# Editing a minibinder against dihydroneopterin aldolase

The target was dihydroneopterin aldolase from Nisaea: MARDRIGDNVTSLDVVRESAANPERQPSYTVKIRDLVLNMFIGVHEFEKAKPQRVKVSVELTLDYPEEGIGNHYSRVFCYETFIGRIRMIAEAGHVLLVEGFAERICDLAFDDRRIRAVKVEVEKLDIFSDAAGVGTLIEKFRPQD

The starting binder was a 68-residue minibinder: GELSESERERLANLAKGIYLVFKLVREGRASTKELEKVFENYRKDPEKFRVLMERYREYKERMEREEQ

The predicted pose of the binder on its target:
């Protein structure tokens, strides 16, 4: 009779399950990568094929909050170091034609992780105009429905 | 010619990325496609490739020691 193991965190689990079933209450968290500067070949102009230019990338990822919480468990959080590494792979794999295409590929990388609900990517060329801080695109995507 | 400090730092960051993506590939969570393109690209520049592989080996050895 003294073995009431049912009560352990049951209320917490019920709240998490209800939130996941009701999108308006679904818990989430955000990972931000701010102002990652890459030196890469990008753009449609011939002078852009001749040498690399500075490109600034910012990413905002919206993730499902884990049912068991995060605590001290690295496996429960998104590995932004690996994600940044994959962005660098794209940048170093050859000439990228469009900032929009680059941003789309970064969105695609994000959705490889099933926990990601939405991604917002900003990509800016920093060296195109001497009197502009940057020019580029901002793309926001939501996980496609099956 | 000789690589700038900026270029060396870029290659060190790329080497970390390569290590992390190889880990994903070993776990069945990524393909080798982008890695193959990067290596293809760097094969054309032997000096950068040599520095990249040096940084990769250094990073890999450090990570393996930390796992011990």
């Amino acid at each position: 009779m003294a073995r009431d193991r049912i009560g352990d965190n049951v209320t917490s689990l019920d709240v998490v399950r209800e939130s996941a079933a009701n999108p308006e209450r679904q818990p989430s968290y955000t990972v931000k990568i701010r102002d990652l500067v890459l030196n890469m070949f990008i753009g449609v102009h011939e002078f852009e094929k001749a040498k690399p230019q500075r490109v600034k990338v910012s990413v905002e990822l919206t993730l499902d909050y884990p049912e068991e919480g995060i605590g001290n468990h690295y496996s429960r959080v998104f590995c932004y170091e690996t994600f940044i590494g994959r962005i660098r792979m794209i940048a170093e794999a050859g000439h990228v034609l469009l900032v929009e295409g680059f941003a789309e590929r970064i969105c695609d990388l994000a959705f490889d992780d099933r926990r990601i609900r939405a991604v917002k990517v900003e990509v800016e060329k920093l060296d195109i105009f001497s009197d502009a801080a940057g020019v580029g695109t901002l793309i926001e995507k939501f996980r496609p429905q099956d | 010619g000789e690589l700038s400090e900026s270029e060396r730092e870029r290659l060190a960051n790329l080497a970390k990325g390569i290590y992390l993506v190889f880990k994903l590939v070993r776990e069945g969570r990524a393909s080798t496609k982008e890695l193959e393109k990067v290596f293809e690209n760097y094969r054309k520049d032997p000096e950068k490739f040599r520095v990249l592989m040096e940084r990769y080996r250094e990073y890999k050895e450090r990570m393996e020691r930390e796992e011990q």

The site centered on a helical stretch of the target from Glu81 to Ala93, flanked by Asn39 on a strand and Arg105 on another helix. The binder met it with two helices, helix 1 (including residues 10 to 24) and helix 2 (including 34 to 42). All structures and outcomes here were computed, and none was confirmed by experiment.

Each variant was compared with the current lead, the best design up to that point. Edited residues always belong to the binder.

## The flanking salt bridges

The Arg10 to Glu variant, built from the starting design, was predicted to be a much weaker binder. Arg10 had rested against the target's Asn39 and formed a salt bridge with its Glu92, whereas the variant had no reliable bound pose. Reversing the charge probably turned attraction to Glu92 into repulsion.

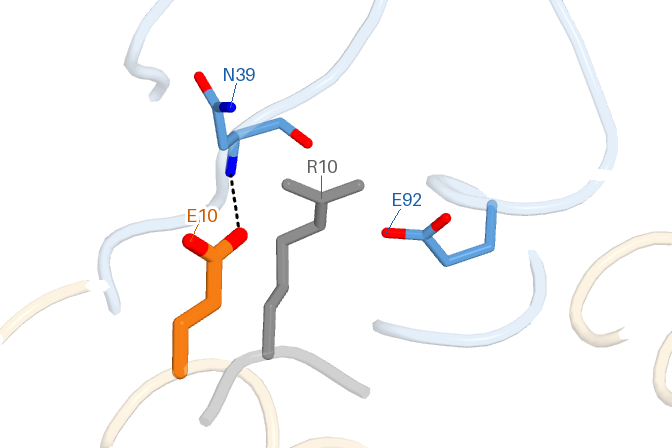
Arg10 to Glu near the target's Asn39 and Glu92, with the old side chain gray, the new one orange and target residues blue. Dashes in these pictures mark polar contacts in a single prediction; only those that persist from model to model count as bonds in the text.

Changing Glu34 to Gln greatly loosened predicted binding. Glu34 had formed a salt bridge with the target's Arg105, and with glutamine the complex could not be modelled confidently. Glutamine keeps glutamate's length but lacks its charge, so it may have taken up the same room without the compensating attraction.

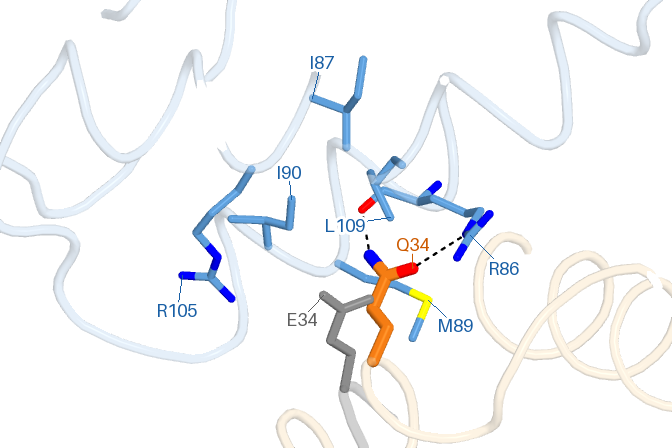
Glu34 to Gln among target residues including Met89, Ile90 and Arg105.

When Glu34 was changed to Asn, predicted binding improved greatly. Asparagine also gave up the salt bridge, but it packed against the target's Met89 and Ala93. The bridge was therefore dispensable, and since asparagine is one methylene shorter than glutamine, a compact side chain probably fitted this surface better. This variant became the current lead, carrying Asn34 forward.

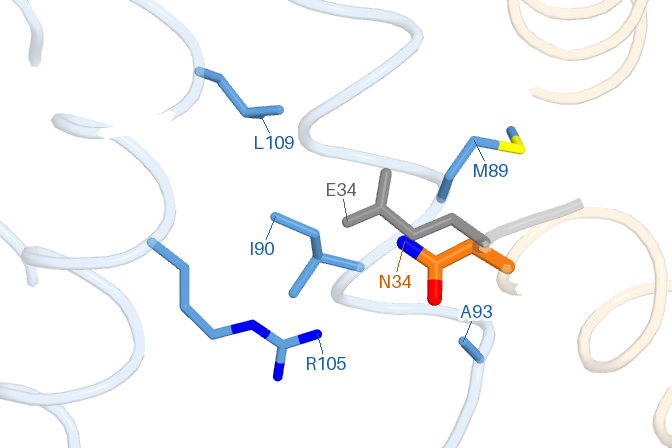
Glu34 to Asn beside the target's Met89, Ala93 and Arg105.

## Around the target's Glu81 and Thr82

Lys16 to Arg was a neutral change in predicted binding. In the current lead, Lys16 lay against the target's Glu81 and formed a salt bridge with it. Arginine kept the bridge without the packing, suggesting that either positive side chain could serve. Lys16 was retained.

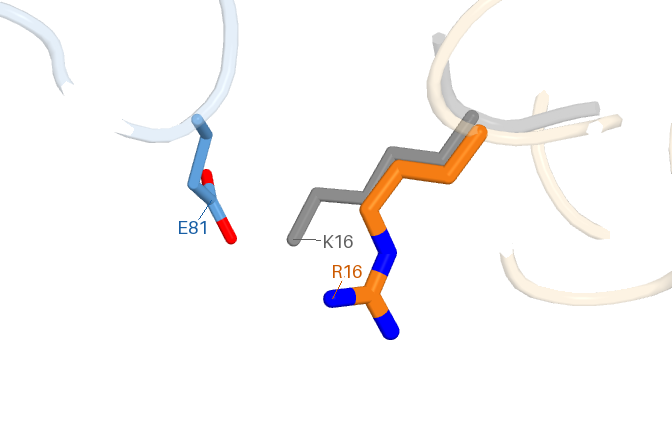
Lys16 to Arg next to the target's Glu81.

A variant combining Lys16 to Arg, Leu24 to Lys and Lys37 to Arg looked like a far worse binder in the prediction. Arg16 still paired with the target's Glu81, and Arg37 touched its Ala93 as lysine had. Leu24 had covered the target's Thr82 and Arg86, but Lys24 reached only Arg86, bringing like charges together. That was a plausible cause, although only Arg16 had been tried alone and the blame could not be assigned.

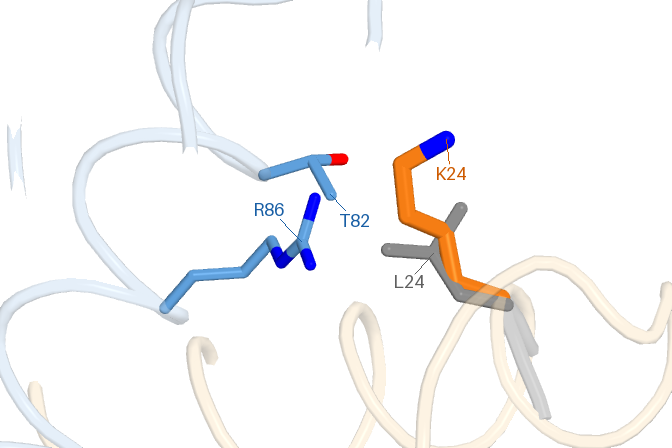
Leu24 to Lys near the target's Thr82 and Arg86.

## Around the target's Met89, Glu92 and Ala93

Val38 to Ile had a strongly unfavorable effect on predicted binding. Valine had nestled against the target's Met89, Glu92 and Ala93, and no dependable pose emerged with isoleucine. Both are hydrophobic and branched at the beta carbon, so the likely problem was a lack of room for the extra carbon.

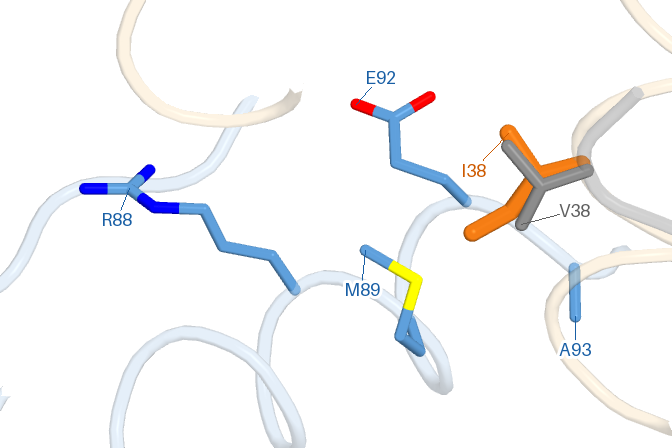
Val38 to Ile, overlaid on the earlier design's pose, by the target's Met89, Glu92 and Ala93.

The variant with Leu24 to Met, Ala30 to Ser and Asn41 to Leu was computed to bind much more weakly. Leu24 had packed against the target's Thr82 and Arg86, while Ala30, in a loop, had only grazed Arg86. Asn41 had hydrogen bonded to the target's backbone at Glu92 and Ala93, which leucine's side chain cannot do. The variant's placement was uncertain, and this result alone could not separate the edits.

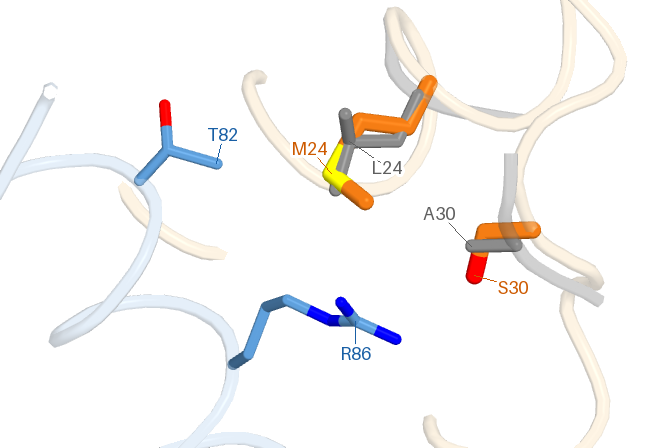
Leu24 to Met and Ala30 to Ser, overlaid on the earlier design's pose, near the target's Thr82 and Arg86.

Introducing Val38 to Lys sharply loosened modelled binding. Valine's fit against the target's Met89, Glu92 and Ala93 gave way to an unresolved pose. Lysine might in principle have paired with Glu92, but a long, charged side chain apparently did not suit this snug spot.

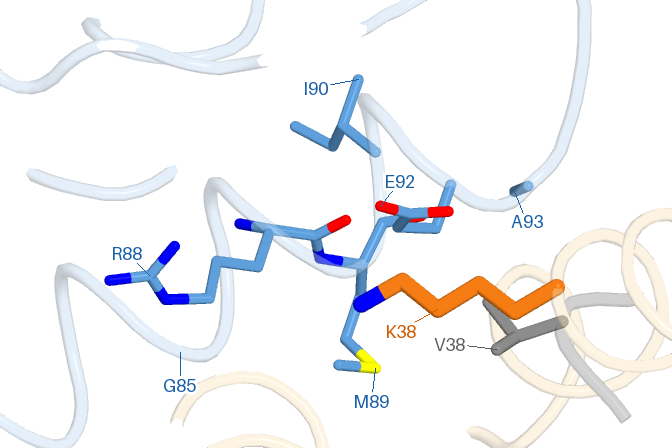
Val38 to Lys, overlaid on the earlier design's pose, among target residues including Met89, Glu92 and Ala93.

When Leu35 was changed to Tyr, predicted binding weakened greatly. Leu35 had leaned on the target's Met89, and the variant could not be placed with confidence. A rigid ring with a polar tip may have fitted against methionine less readily than leucine did.

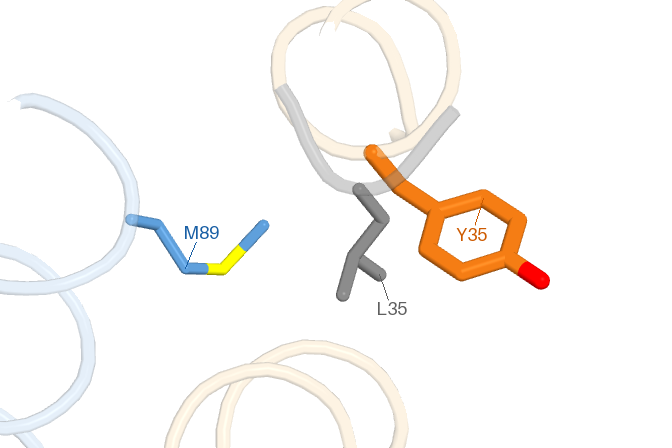
Leu35 to Tyr beside the target's Met89.

Asn41 to Leu, on its own, was a large predicted setback. It removed the amide that bonded to the target's backbone at Glu92 and Ala93, and no convincing pose remained. Leucine is close to asparagine in size, so those hydrogen bonds probably mattered. This edit could by itself have accounted for the loss seen when it accompanied Met24 and Ser30.

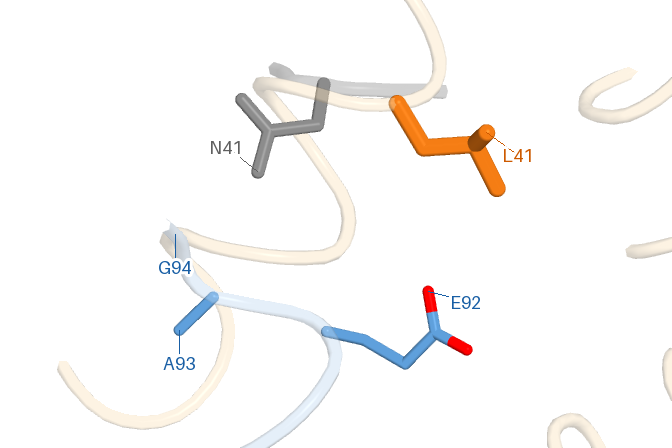
Asn41 to Leu, overlaid on the earlier design's pose, near the target's Glu92, Ala93 and Gly94.

The Lys37 to Phe variant was modelled as a far worse binder than the current lead. Lysine had touched the target's Ala93, and the ring also reached its Ile90 and Arg105, but the whole binder shifted. Binder Leu14 gained contact with the target's Ala93, and binder Ser31 hydrogen bonded to its Asp112. Meanwhile, binder Asn13 left the target's Arg88, and binder Lys16 lost its packing and salt bridge with Glu81. The local gains seemingly did not repay dislodging helix 1.

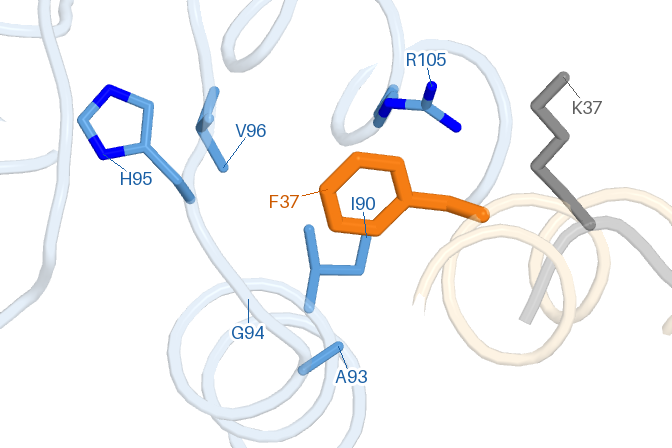
Lys37 to Phe, with the old binder overlaid on the new pose, near target residues including Ile90, Ala93 and Arg105.

The computed effect of Val38 to Phe was strongly unfavorable. With a ring where valine had met the target's Met89, Glu92 and Ala93, no trustworthy pose was found. Isoleucine, lysine and phenylalanine differ chemically but are all larger than valine, which pointed to a size limit.

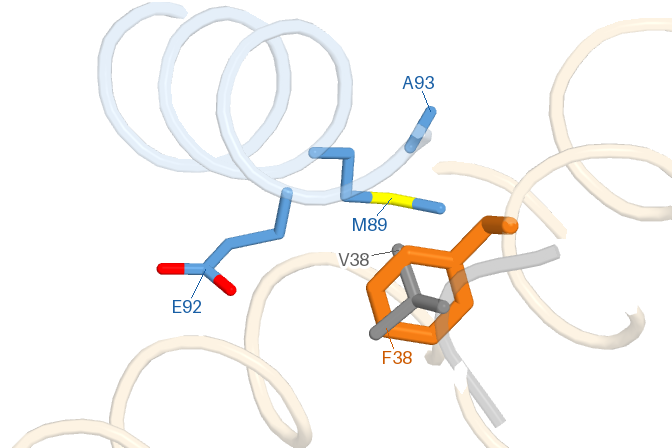
Val38 to Phe by the target's Met89, Glu92 and Ala93.

## Along the target helix from Gly85 to Glu92

The variant carrying Gly17 to Ser, Asn34 to Phe and Tyr42 to Arg was predicted to be much the weaker binder. Gly17 had only brushed the target's Gly85 and Met89, Asn34 had packed against its Met89 and Ala93, and Tyr42 had both packed against and hydrogen bonded to its Glu92. The new complex was too uncertain to interpret. Bulk at 34 or loss of the tyrosine could have hurt, but no edit was isolated.

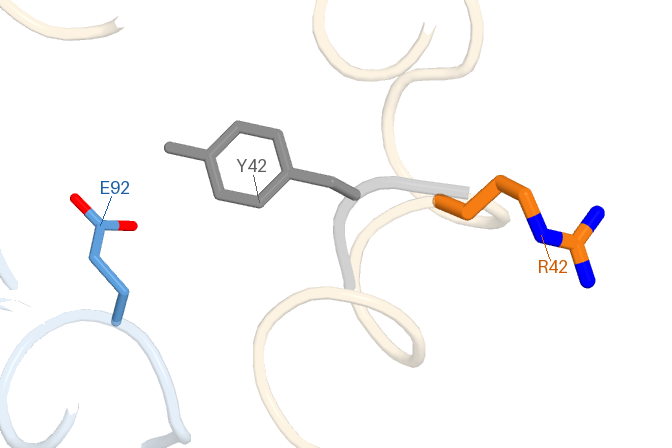
Tyr42 to Arg, overlaid on the earlier design's pose, beside the target's Glu92.

Together, Arg10 to Lys, Leu24 to Tyr and Val38 to Ile greatly loosened predicted binding. In the current lead, Arg10 only skimmed the target's Asn39, Leu24 covered its Thr82 and Arg86, and Val38 sat against its Met89, Glu92 and Ala93. The variant had no well-defined pose. Ile38 had already been very costly alone, so little could be learned about the other edits.

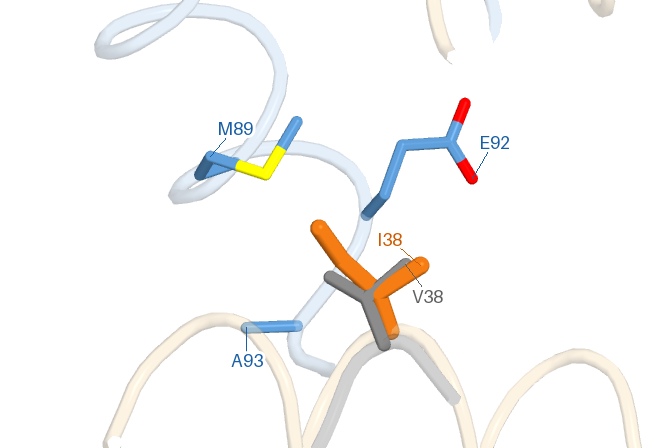
Val38 to Ile, overlaid on the earlier design's pose, with the target's Met89, Glu92 and Ala93.

When Leu14 was changed to Tyr, modelled binding fell steeply. Leucine had packed against the target's Glu92, and the tyrosine variant lacked a credible pose. The larger ring may have crowded this area, where binder Val38, Asn41 and Tyr42 also converged.

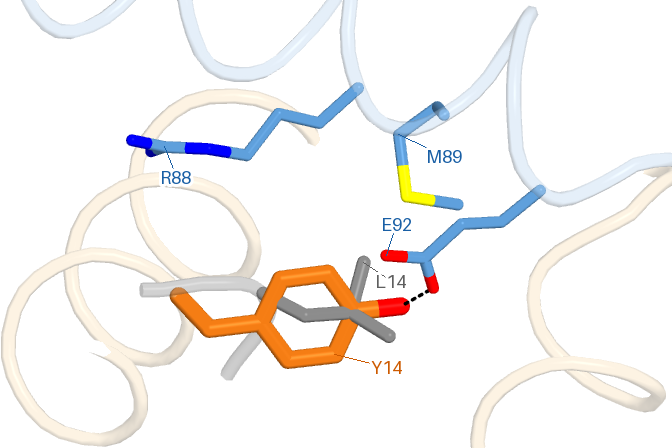
Leu14 to Tyr near the target's Arg88, Met89 and Glu92.

The combination of Ala12 to Lys, Gly17 to Ser and Thr32 to Ser was a predicted improvement. Positions 12 and 32 made no lasting target contact before or after. Where Gly17 had scarcely reached the target, Ser17 packed against its Gly85 and Arg88 and hydrogen bonded to Arg88. Binder Val21 also gained contact with Gly85.

Serine plausibly filled a small gap opposite the target's glycine, though it was never tested alone. Its earlier appearance in a weaker variant had come with edits at 34 and 42, which may have masked any benefit. All three new edits were kept.

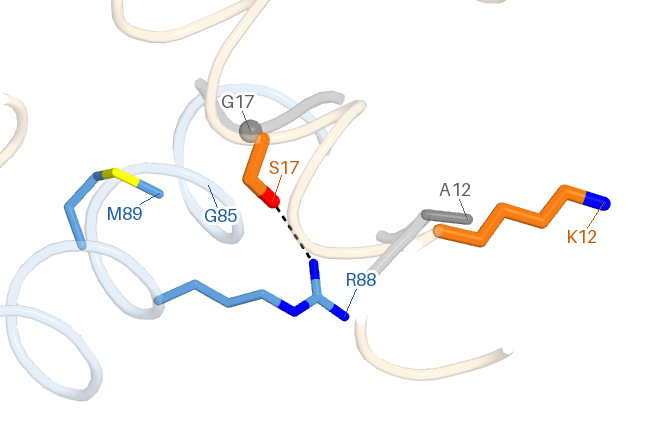
Gly17 to Ser and Ala12 to Lys, shown with the target's Gly85, Arg88 and Met89.

## The whole interface

The best design overall carried Lys12, Ser17, Ser32 and Asn34. It had a confidently modelled interface and was predicted to bind far better than the starting design.

Its sequence was: GELSESERERLKNLAKSIYLVFKLVREGRASSKNLEKVFENYRKDPEKFRVLMERYREYKERMEREEQ

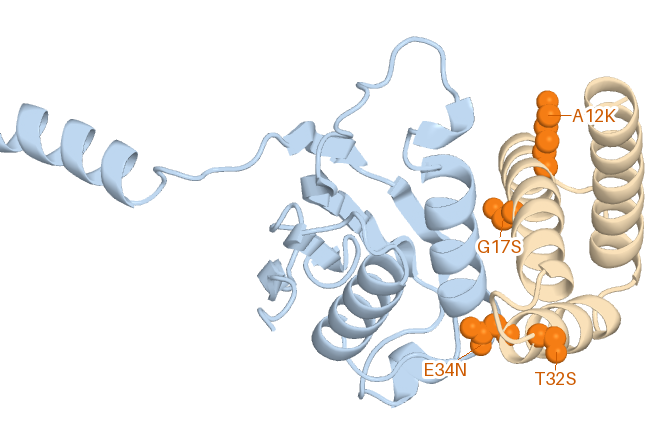
The final complex, with the target pale blue, the binder pale orange and side chains that differ from the start as orange spheres.

The predictions favored a close fit along the target's helix from Glu81 to Ala93. Around the target's Met89, Glu92 and Ala93, they favored aliphatic side chains on the binder: Leu14, Ile18, Val21, Leu35 and especially Val38, where every larger replacement fared badly. Binder Leu20 and Leu24 extended this packing toward the target's Thr82.

Among the binder's polar positions, the predictions favored a short amide at 34, an amide at 41 to bond to the target's backbone, and probably serine at 17 facing its Arg88. Lysine or arginine served at 16 opposite the target's Glu81, and Tyr42 supplied a hydrogen bond to its Glu92.

They disfavored a negative charge at binder position 10, glutamine at 34, leucine at 41, and aromatic rings at 14, 35, 37 or 38. This target appeared to want compact side chains and well-placed hydrogen bonds, with little tolerance for added bulk.